The target is a bacterial phosphopantetheine attachment site, a small helical domain of the kind that carries a phosphopantetheine arm on a conserved serine. The binder is an 84-residue minibinder. Everything said here about structure and binding comes from computer prediction; nothing has been measured.

Target sequence: MRGSKPLADAERTQTEAAITALVSRALGDPQQPKPQPHDEFRALGLDSQSLVALIATVERQFGIQFGLDTPPEAFASIAQLTDEVRRLSSAQIAN

Starting binder sequence: SEEEEKKIYSKKIKEYSSAIFKLAKAKKKGKAGEETKREADLLEKSAKAVLKLFEENPDNLEILKAANRYIERLLLVAMYIFGQ

This is the structural model for those sequences.
């Protein structure tokens, strides 16, 4: 645990777990192993329609909007998506 | 005003769909793998569907808002898939 930020670590872990669950649902295969935070979405088999739906679901669940200035890397993995969601939630950026 | 919003959303829908078509066309012409070309086709079809929805409902602000939000998400995905 990091010293003065145990709440921030728990919040990130909770966000990552929520996004992992959404990604698992988007993959749609209960036989597939749980996706790992650094697995690339394209390597996991997420297609563009599934990724669009995932983005929309993440926006609704976390009360955020991804702007067109979002770095493309944010949509590459659970870990990177988690970091971008947390950044937007802190900044309260909405379109 | 509502009329200004309709104009803004209409302009954005046309601009963003055009951007998606350009990205998809470039990938279909290049040496991209078959999976990437399939994704380009799917994104192109989705953008065409949004344009059709927009053309059928040009004065409905709520439809224009929804179409704009959807086309923005399509463009974000296209930039990720094809900008890598």
């Amino acid at each position: 645990m990091r010293g003065s930020k145990p709440l921030a670590d728990a919040e990130r872990t909770q966000t990552e777990a929520a996004i992992t669950a959404l990604v698992s649902r988007a993959l749609g295969d209960p036989q597939q192993p749980k996706p790992q935070p650094h697995d690339e979405f394209r390597a996991l088999g997420l297609d563009s329609q599934s990724l669009v739906a995932l983005i929309a679901t993440v926006e609704r669940q976390f009360g955020i909007q991804f702007g067109l200035d979002t770095p493309p890397e944010a949509f590459a993995s659970i870990a990177q998506l988690t970091d971008e969601v947390r950044r937007l939630s802190s900044a309260q950026i909405a379109n | 005003s509502e009329e200004e919003e309709k104009k803004i959303y209409s302009k954005k829908i046309k601009e963003y769909s055009s951007a998606i078509f350009k990205l998809a066309k470039a990938k279909k012409k290049g040496k991209a793998g078959e999976e990437t070309k399939r994704e380009a086709d799917l994104l192109e079809k989705s953008a065409k569907a949004v344009l059709k929805l927009f053309e059928e409902n040009p004065d409905n602000l709520e439809i224009l808002k929804a179409a704009n939000r959807y086309i923005e998400r399509l463009l974000l995905v296209a930039m990720y898939i094809f900008g890598q």

The site on the target combines loop residues Gly45 to Asp47 and Gln65 to Leu68 with helical residues from Arg42 to Glu59 and from Pro72 to Ala76. It offers greasy surface (Leu51, Val52, Ile55, Leu68, Phe75) edged by charge (Arg42, Asp47, Glu59). The starting binder meets it mostly with helices 2 and 3, and Tyr16 on helix 1 rests on the target's Leu68. This design is the first reference; a substitution joins the reference only when the prediction improves.

## Design 1: Arg69→Asn

Might the Arg69→Asn variant be expected to bind the target more poorly?

Result: Yes, poorer binding is expected, and the reference keeps Arg69. In the reference, this helix 3 arginine forms a salt bridge with the target's Glu59. Asn69 makes no lasting contact with the target. The likely reason is charge: asparagine is neutral and cannot replace the salt bridge.

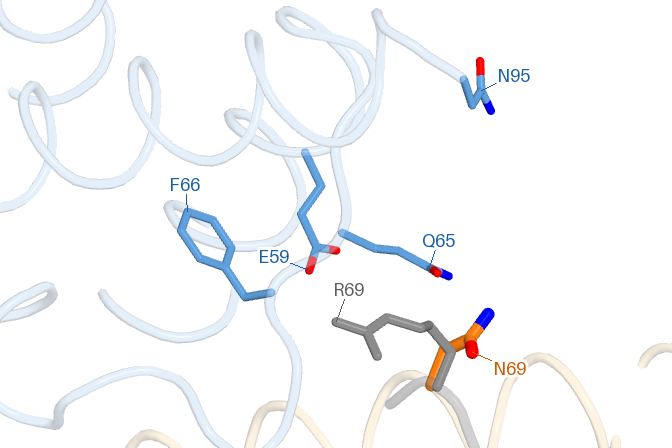
Arg69→Asn near the target's Glu59, Gln65, Phe66 and Asn95, with the old side chain gray, the new one orange and the target's residues blue. Dashes in these pictures mark polar contacts in a single prediction; the text counts only contacts that most of the models share.

## Design 2: Arg73→Ala + Ile81→Leu

Does Arg73→Ala + Ile81→Leu weaken or strengthen predicted binding to the target?

Result: It weakens it, so neither substitution is kept. On helix 3, Arg73 lies against the target's Ile55 and Ala56 and pairs with Glu59; Ala73 touches only Ile55. Ile81 gives up a backbone hydrogen bond to Arg42 and its contact with Ser48, while Leu81 rests on Arg42. Lost contact at both positions may contribute, and this design cannot separate them.

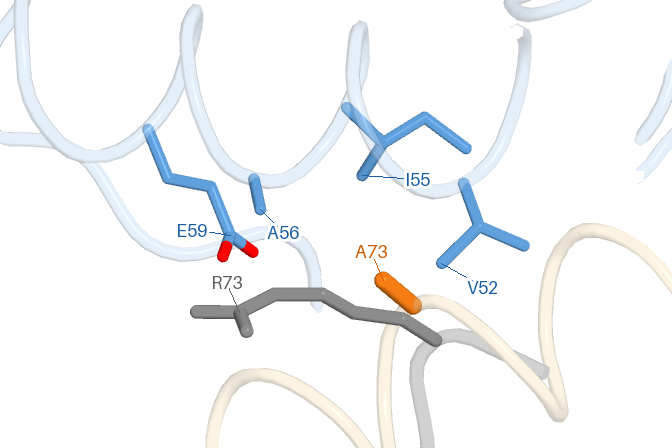
Arg73→Ala beside the target's Val52, Ile55, Ala56 and Glu59.

## Design 3: Glu35→Ser + Arg73→Val

Assuming the Glu35→Ser + Arg73→Val variant were built, would it beat the reference at binding the target?

Result: Probably not; it is predicted to fall short, and the reference stands. Glu35, on helix 2, only grazes the target's Arg42, and Ser35 loses even that. Val73 covers Val52 and Ile55 but no longer reaches Ala56 or pairs with Glu59. Valine's lack of charge may matter here, though the two substitutions are not tested apart.

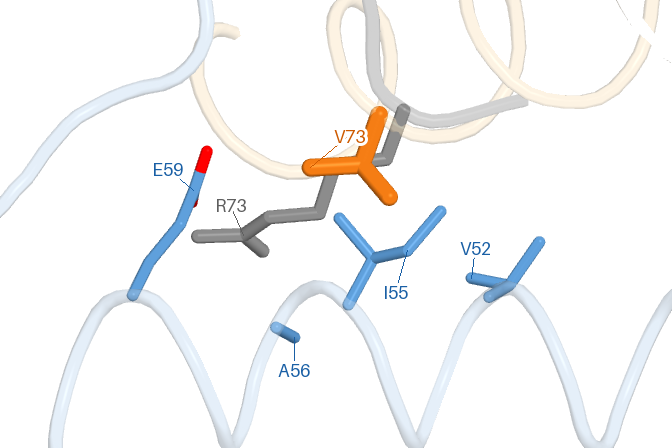
Arg73→Val beside the target's Val52, Ile55, Ala56 and Glu59.

## Design 4: Glu35→Met + Arg69→Glu

Is this binder a worse binder after Glu35→Met + Arg69→Glu than the reference is?

Result: Yes, it is predicted to bind worse, and the reference is unchanged. Met35 loses the slight contact with Arg42, and Glu69 loses the salt bridge with the target's Glu59. A glutamate at 69 has the same charge as Glu59, so repulsion is a plausible part of the cost, with Met35's share unknown.

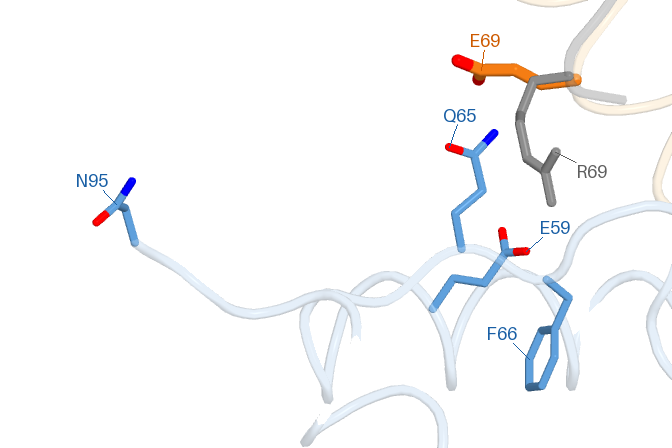
Arg69→Glu near the target's Glu59, Gln65, Phe66 and Asn95.

## Design 5: Tyr80→Pro

Might the Tyr80→Pro variant be expected to bind the target more poorly?

Result: Yes, poorer binding is expected, and Tyr80 stays. This helix 3 tyrosine spreads over the target's Arg42, Leu51, Pro72, Phe75 and Ala76; Pro80 keeps only Pro72. Nearby, Ile81 loses Ser48, while Glu39 gains a hydrogen bond to Ser48 that does not make up the difference. Proline is also a poor fit within a helix, which may add to the loss.

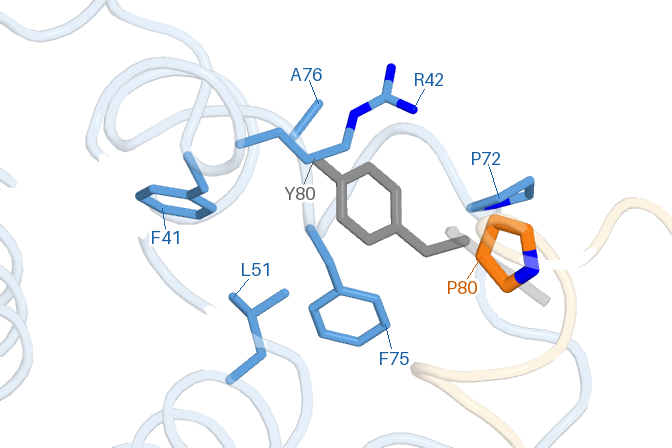
Tyr80→Pro among the target's Phe41, Arg42, Leu51, Pro72, Phe75 and Ala76.

## Design 6: Glu35→Arg + Tyr80→Leu

Does Glu35→Arg + Tyr80→Leu weaken or strengthen predicted binding to the target?

Result: It strengthens it, and both substitutions enter the reference. Arg35 hydrogen-bonds to the backbone of the target's Arg42 and Leu46 and lies along Arg42, despite the like charge nearby. Leu80 keeps Pro72, Phe75 and Ala76 but gives up Arg42 and Leu51. Arg35's new hydrogen bonds are a plausible source of the gain, but the pair arrives together and the credit cannot be divided.

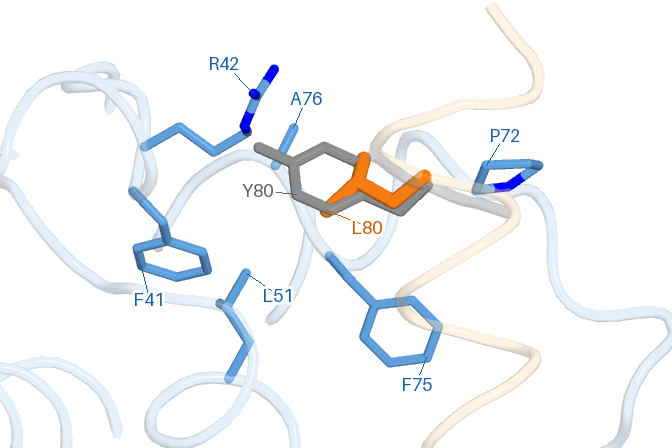
Tyr80→Leu among the target's Phe41, Arg42, Leu51, Pro72, Phe75 and Ala76.

## Design 7: Glu39→Asp

Assuming the Glu39→Asp variant were built, would it beat the reference at binding the target?

Result: Most likely, yes; Asp39 is carried forward. On helix 2, Glu39 rests on the target's Asp47 and hydrogen-bonds to the backbone of Ser48. Asp39 keeps that bond, adds another to Ser48 itself, and forms a salt bridge with Arg42. The charge is the same in both, so the shorter side chain probably just fits this spot better.

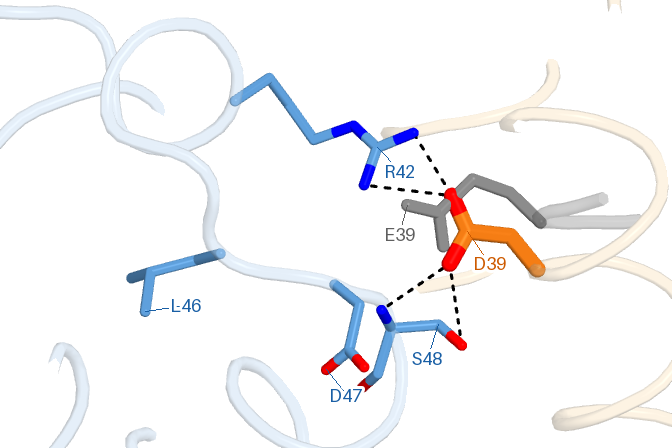
Glu39→Asp beside the target's Arg42, Leu46, Asp47 and Ser48.

## Design 8: Arg73→Trp + Leu75→Val

Is this binder a worse binder after Arg73→Trp + Leu75→Val than the reference is?

Result: Yes, it is predicted to bind far worse, and the reference keeps Arg73 and Leu75. Those residues hold the Ile55, Ala56 and Glu59 patch and Leu68, respectively. For the new pair, the prediction gives no dependable placement against the target, so its contacts cannot explain the drop. Tryptophan's bulk is one possible cause, but the substitutions are not separated.

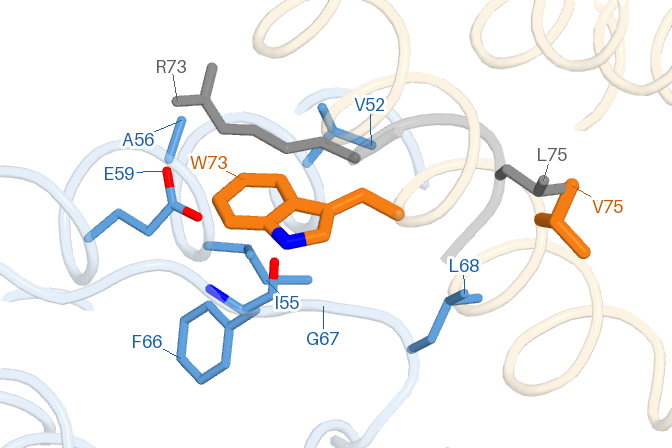
Arg73→Trp and Leu75→Val near the target's Val52, Ile55, Ala56, Glu59, Phe66, Gly67 and Leu68.

## Design 9: Glu72→Arg + Leu74→Gln

Might the Glu72→Arg + Leu74→Gln variant be expected to bind the target more poorly?

Result: No; it should bind better, and both substitutions join the reference. On helix 3, Glu72 touches only the target's Leu68. Arg72 keeps that contact, reaches Gln65, hydrogen-bonds to the backbone of Phe66 and pairs with Glu59, while Arg69 gives up its own salt bridge there. Gln74 still rests on Val52 and adds a hydrogen bond to Gln49. Opposite charge beside Glu59 probably helps, but the two changes share the credit.

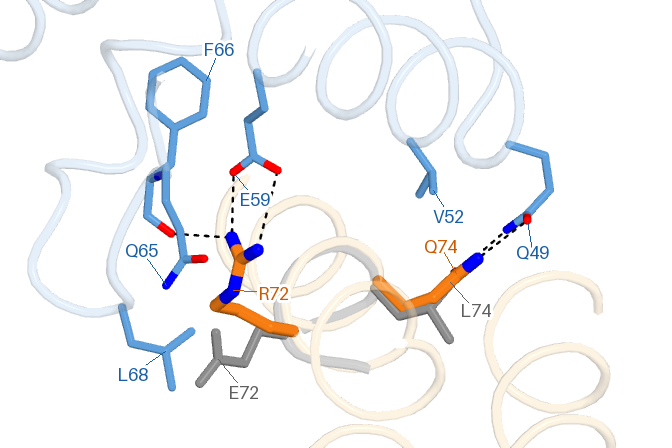
Glu72→Arg and Leu74→Gln near the target's Gln49, Val52, Glu59, Gln65, Phe66 and Leu68.

## Design 10: Leu42→Gly + Ile81→Leu

Does Leu42→Gly + Ile81→Leu weaken or strengthen predicted binding to the target?

Result: Neither; it holds steady, and the reference does not change. Leu42, on helix 2, rests on the target's Gln49; Gly42 instead offers a backbone hydrogen bond to the same residue. Leu81 keeps Ile81's contacts with Arg42 and Ser48, as might be expected of two greasy side chains of equal size. Gln74 loses its hydrogen bond to Gln49, with no clear net cost.

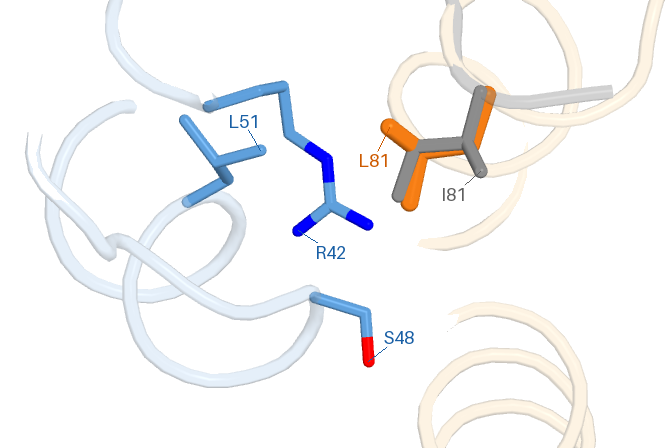
Ile81→Leu beside the target's Arg42, Ser48 and Leu51.

## Design 11: Leu42→Gly + Tyr70→Glu

Assuming the Leu42→Gly + Tyr70→Glu variant were built, would it beat the reference at binding the target?

Result: Probably not; they are predicted to be even, and the reference stays. Gly42 again swaps side-chain contact for a backbone hydrogen bond to Gln49. On helix 3, Tyr70 only brushes the target's Gln49 and Val52, and Glu70 only brushes Val52. With so little contact to begin with, position 70 probably has little to lose.

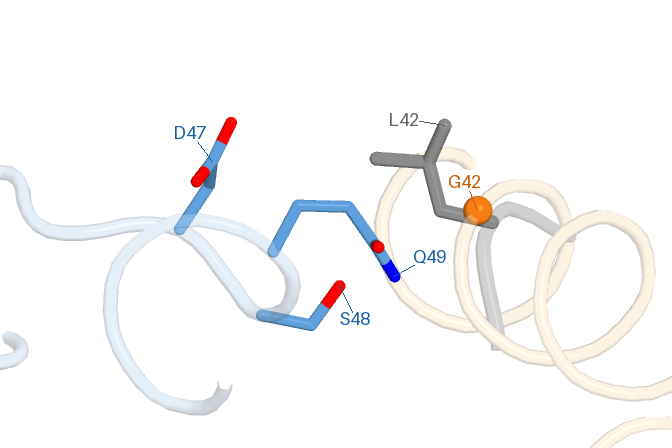
Leu42→Gly beside the target's Asp47, Ser48 and Gln49.

## Design 12: Arg73→Ala + Met79→Phe

Is this binder a worse binder after Arg73→Ala + Met79→Phe than the reference is?

Result: Yes, it is predicted to bind worse, and neither substitution is kept. Ala73 holds on to the target's Ile55 but loses Ala56 and the salt bridge with Glu59. Arg69 now pairs with Glu59, yet the design still falls behind. Phe79 grazes Leu68 and Pro72 just as Met79 does. The shortened side chain at 73 is the likelier cause, though this design alone does not prove it.

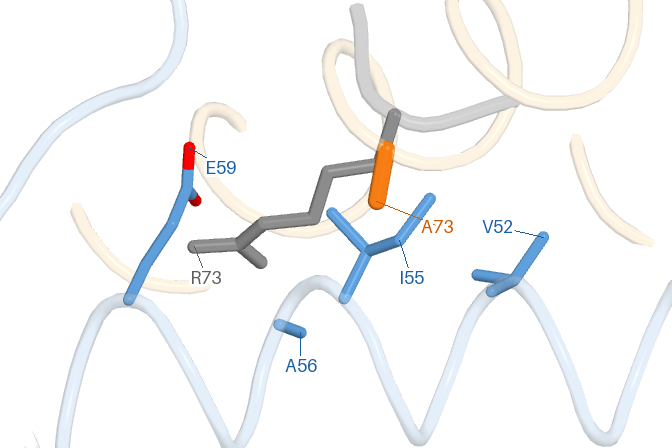
Arg73→Ala, in the design with Phe79, beside the target's Val52, Ile55, Ala56 and Glu59.

## Design 13: Leu75→His

Might the Leu75→His variant be expected to bind the target more poorly?

Result: Yes, much poorer binding is expected, and Leu75 remains. This helix 3 leucine rests on the target's Leu68; His75 finds no stable contact. Tyr16, Arg72 and Leu76 lose their contacts with Leu68 too. A polar side chain is probably a poor partner for this greasy spot.

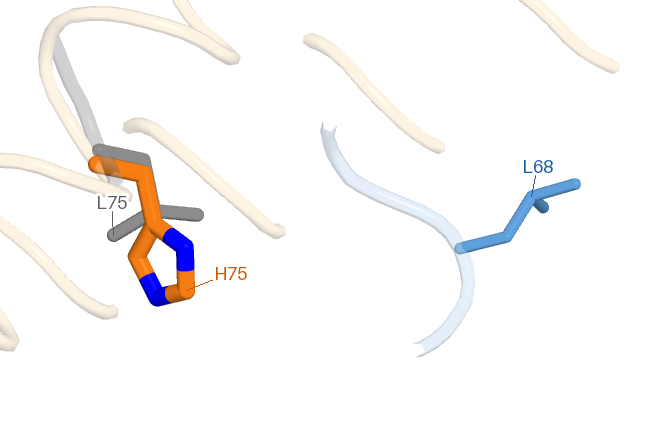
Leu75→His beside the target's Leu68.

## Design 14: Arg73→Ala

Does Arg73→Ala, on its own, weaken or strengthen predicted binding to the target?

Result: It weakens it, and Arg73 stays in the reference. Ala73 again keeps Ile55 while losing Ala56 and the salt bridge with Glu59. Leu76 moves from Phe66 to Ile55, and Gln74 loses its bond to Gln49. Alanine is probably too small to cover this patch, and since nothing else is changed, the loss traces to position 73.

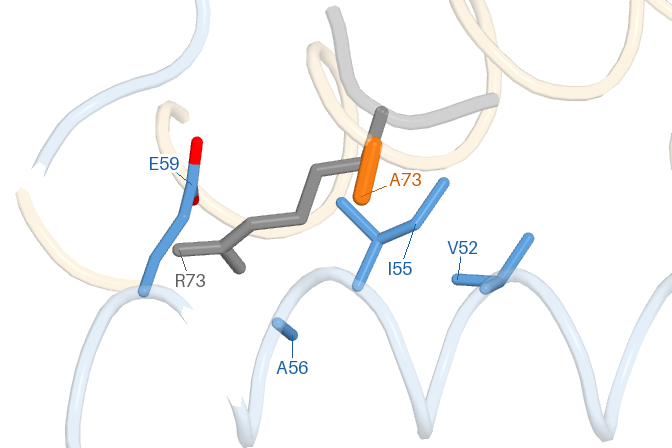
Arg73→Ala, as a single substitution, beside the target's Val52, Ile55, Ala56 and Glu59.

## Design 15: Arg72→Gly

Assuming the Arg72→Gly variant were built, would it beat the reference at binding the target?

Result: Probably not; it is predicted to fall far short, and Arg72 is retained. Gly72 barely meets the target's Leu68, losing the salt bridge with Glu59, the contact with Gln65 and the hydrogen bond to the backbone of Phe66. Arg69 takes over the pairing with Glu59, but that is not enough. Glycine has no side chain with which to replace the rest.

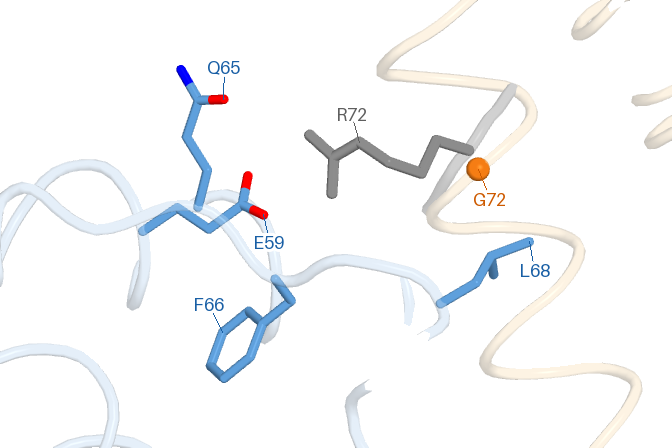
Arg72→Gly near the target's Glu59, Gln65, Phe66 and Leu68.

## Design 16: Arg73→Ile

Is this binder a worse binder after Arg73→Ile than the reference is?

Result: No, it is predicted to bind about the same, so the reference keeps Arg73. Ile73 cannot form a salt bridge, but it covers the target's Val52, Ile55, Ala56 and Glu59, and Arg69 picks up the pairing with Glu59. Broad greasy contact may offset the lost charge.

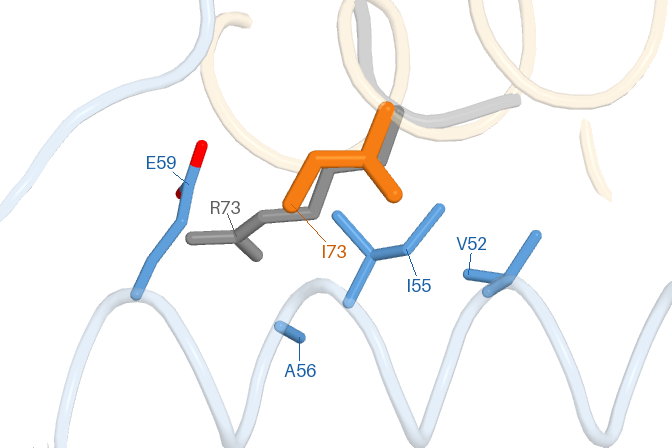
Arg73→Ile beside the target's Val52, Ile55, Ala56 and Glu59.

## Design 17: Leu42→Gly

Might the Leu42→Gly variant, with no other change, be expected to bind the target more poorly?

Result: No; binding should be similar, and the reference keeps Leu42. The backbone hydrogen bond from Gly42 to the target's Gln49 appears once more in place of leucine's contact, while Gln74 loses its bond to that residue. The exchange seems to balance out, suggesting that this position does not depend on its side chain.

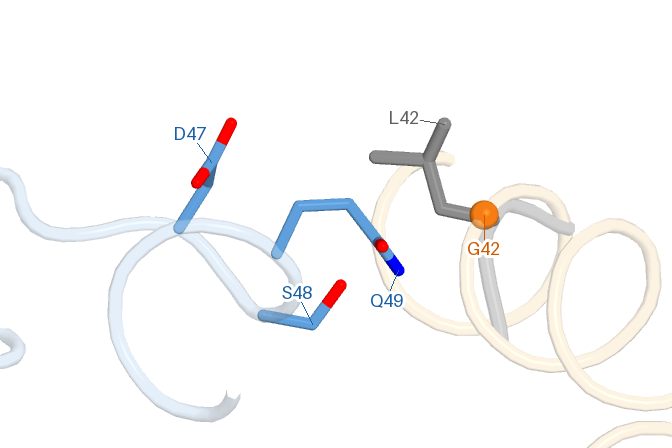
Leu42→Gly, as a single substitution, beside the target's Asp47, Ser48 and Gln49.

## Design 18: Arg73→Lys + Leu80→Phe

Does Arg73→Lys + Leu80→Phe weaken or strengthen predicted binding to the target?

Result: Neither; it is steady, and the reference stands. Lys73 has the same charge as arginine and keeps Ile55, Ala56 and the salt bridge with Glu59. Phe80 keeps Pro72, Phe75 and Ala76 and adds Arg42 and Leu51. The contacts do not explain why that wider reach brings no predicted gain.

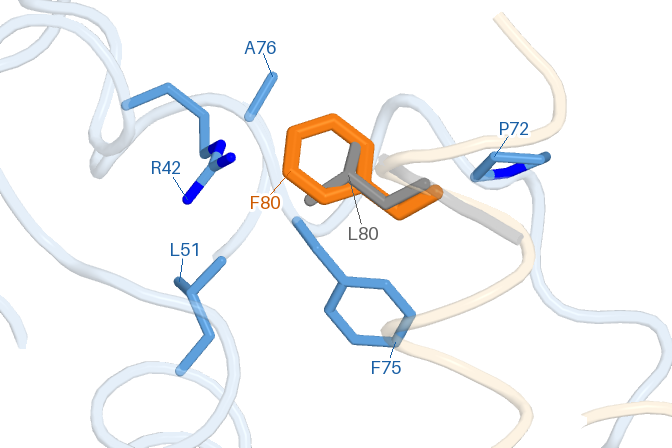
Leu80→Phe among the target's Arg42, Leu51, Pro72, Phe75 and Ala76.

## Design 19: Met79→Phe

Assuming the Met79→Phe variant were built, would it beat the reference at binding the target?

Result: Probably not; they are predicted to be even, and Met79 stays. Met79 sits at the edge of the interface, grazing the target's Leu68 and Pro72. Phe79 settles more firmly on Pro72, but one greasy side chain replaces another, and the added contact is probably too small to matter.

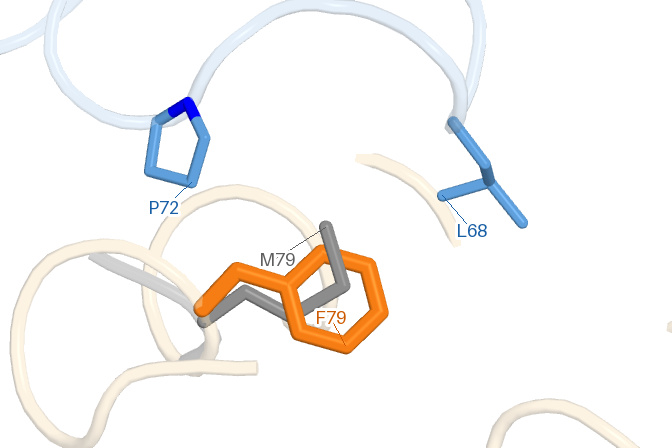
Met79→Phe beside the target's Leu68 and Pro72.

## The overall best

The best design is the reference as it stands after design 9. It differs from the start by Glu35→Arg, Glu39→Asp, Glu72→Arg, Leu74→Gln and Tyr80→Leu, and its predicted binding is far better than the starting binder's.

Final binder sequence: SEEEEKKIYSKKIKEYSSAIFKLAKAKKKGKAGERTKRDADLLEKSAKAVLKLFEENPDNLEILKAANRYIRRQLLVAMLIFGQ

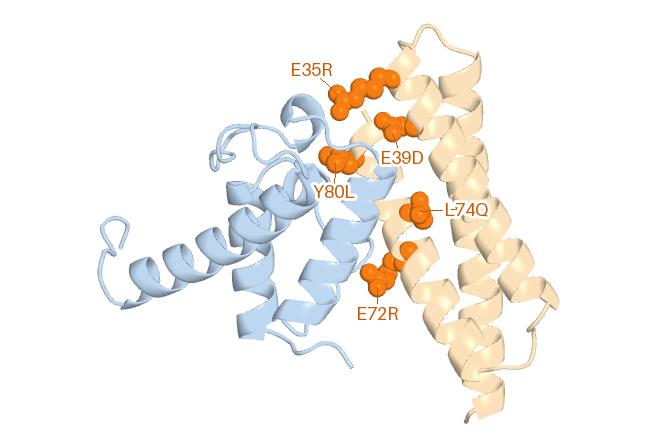
The whole final complex, with the target pale blue, the binder pale orange and the side chains that differ from the start shown as orange spheres.

## What this target wants from a binder

The predictions favor a helix 3 that is greasy in the middle and positively charged toward the target's Glu59. Position 75 wants leucine against Leu68; histidine there is very costly. Position 72 wants arginine, since glycine loses badly, though arginine's advantage over glutamate is seen only alongside Gln74. Position 73 wants a side chain long enough to cover Ile55 and Ala56: arginine and isoleucine look equal, lysine holds up alongside Phe80, and alanine falls short. Position 80 wants a greasy side chain over Pro72, Phe75 and Ala76, and proline should be avoided. At 69, losing the arginine looked harmful in the starting binder, but this was not retested once Arg72 was in place.

On helix 2, a short acid at 39 suits Arg42 and Ser48, and aspartate beats glutamate in a direct comparison. Arginine at 35 is promising, but it was tested only together with Leu80. Positions 42 and 79 tolerate the changes tried, so they are less likely places to find a gain.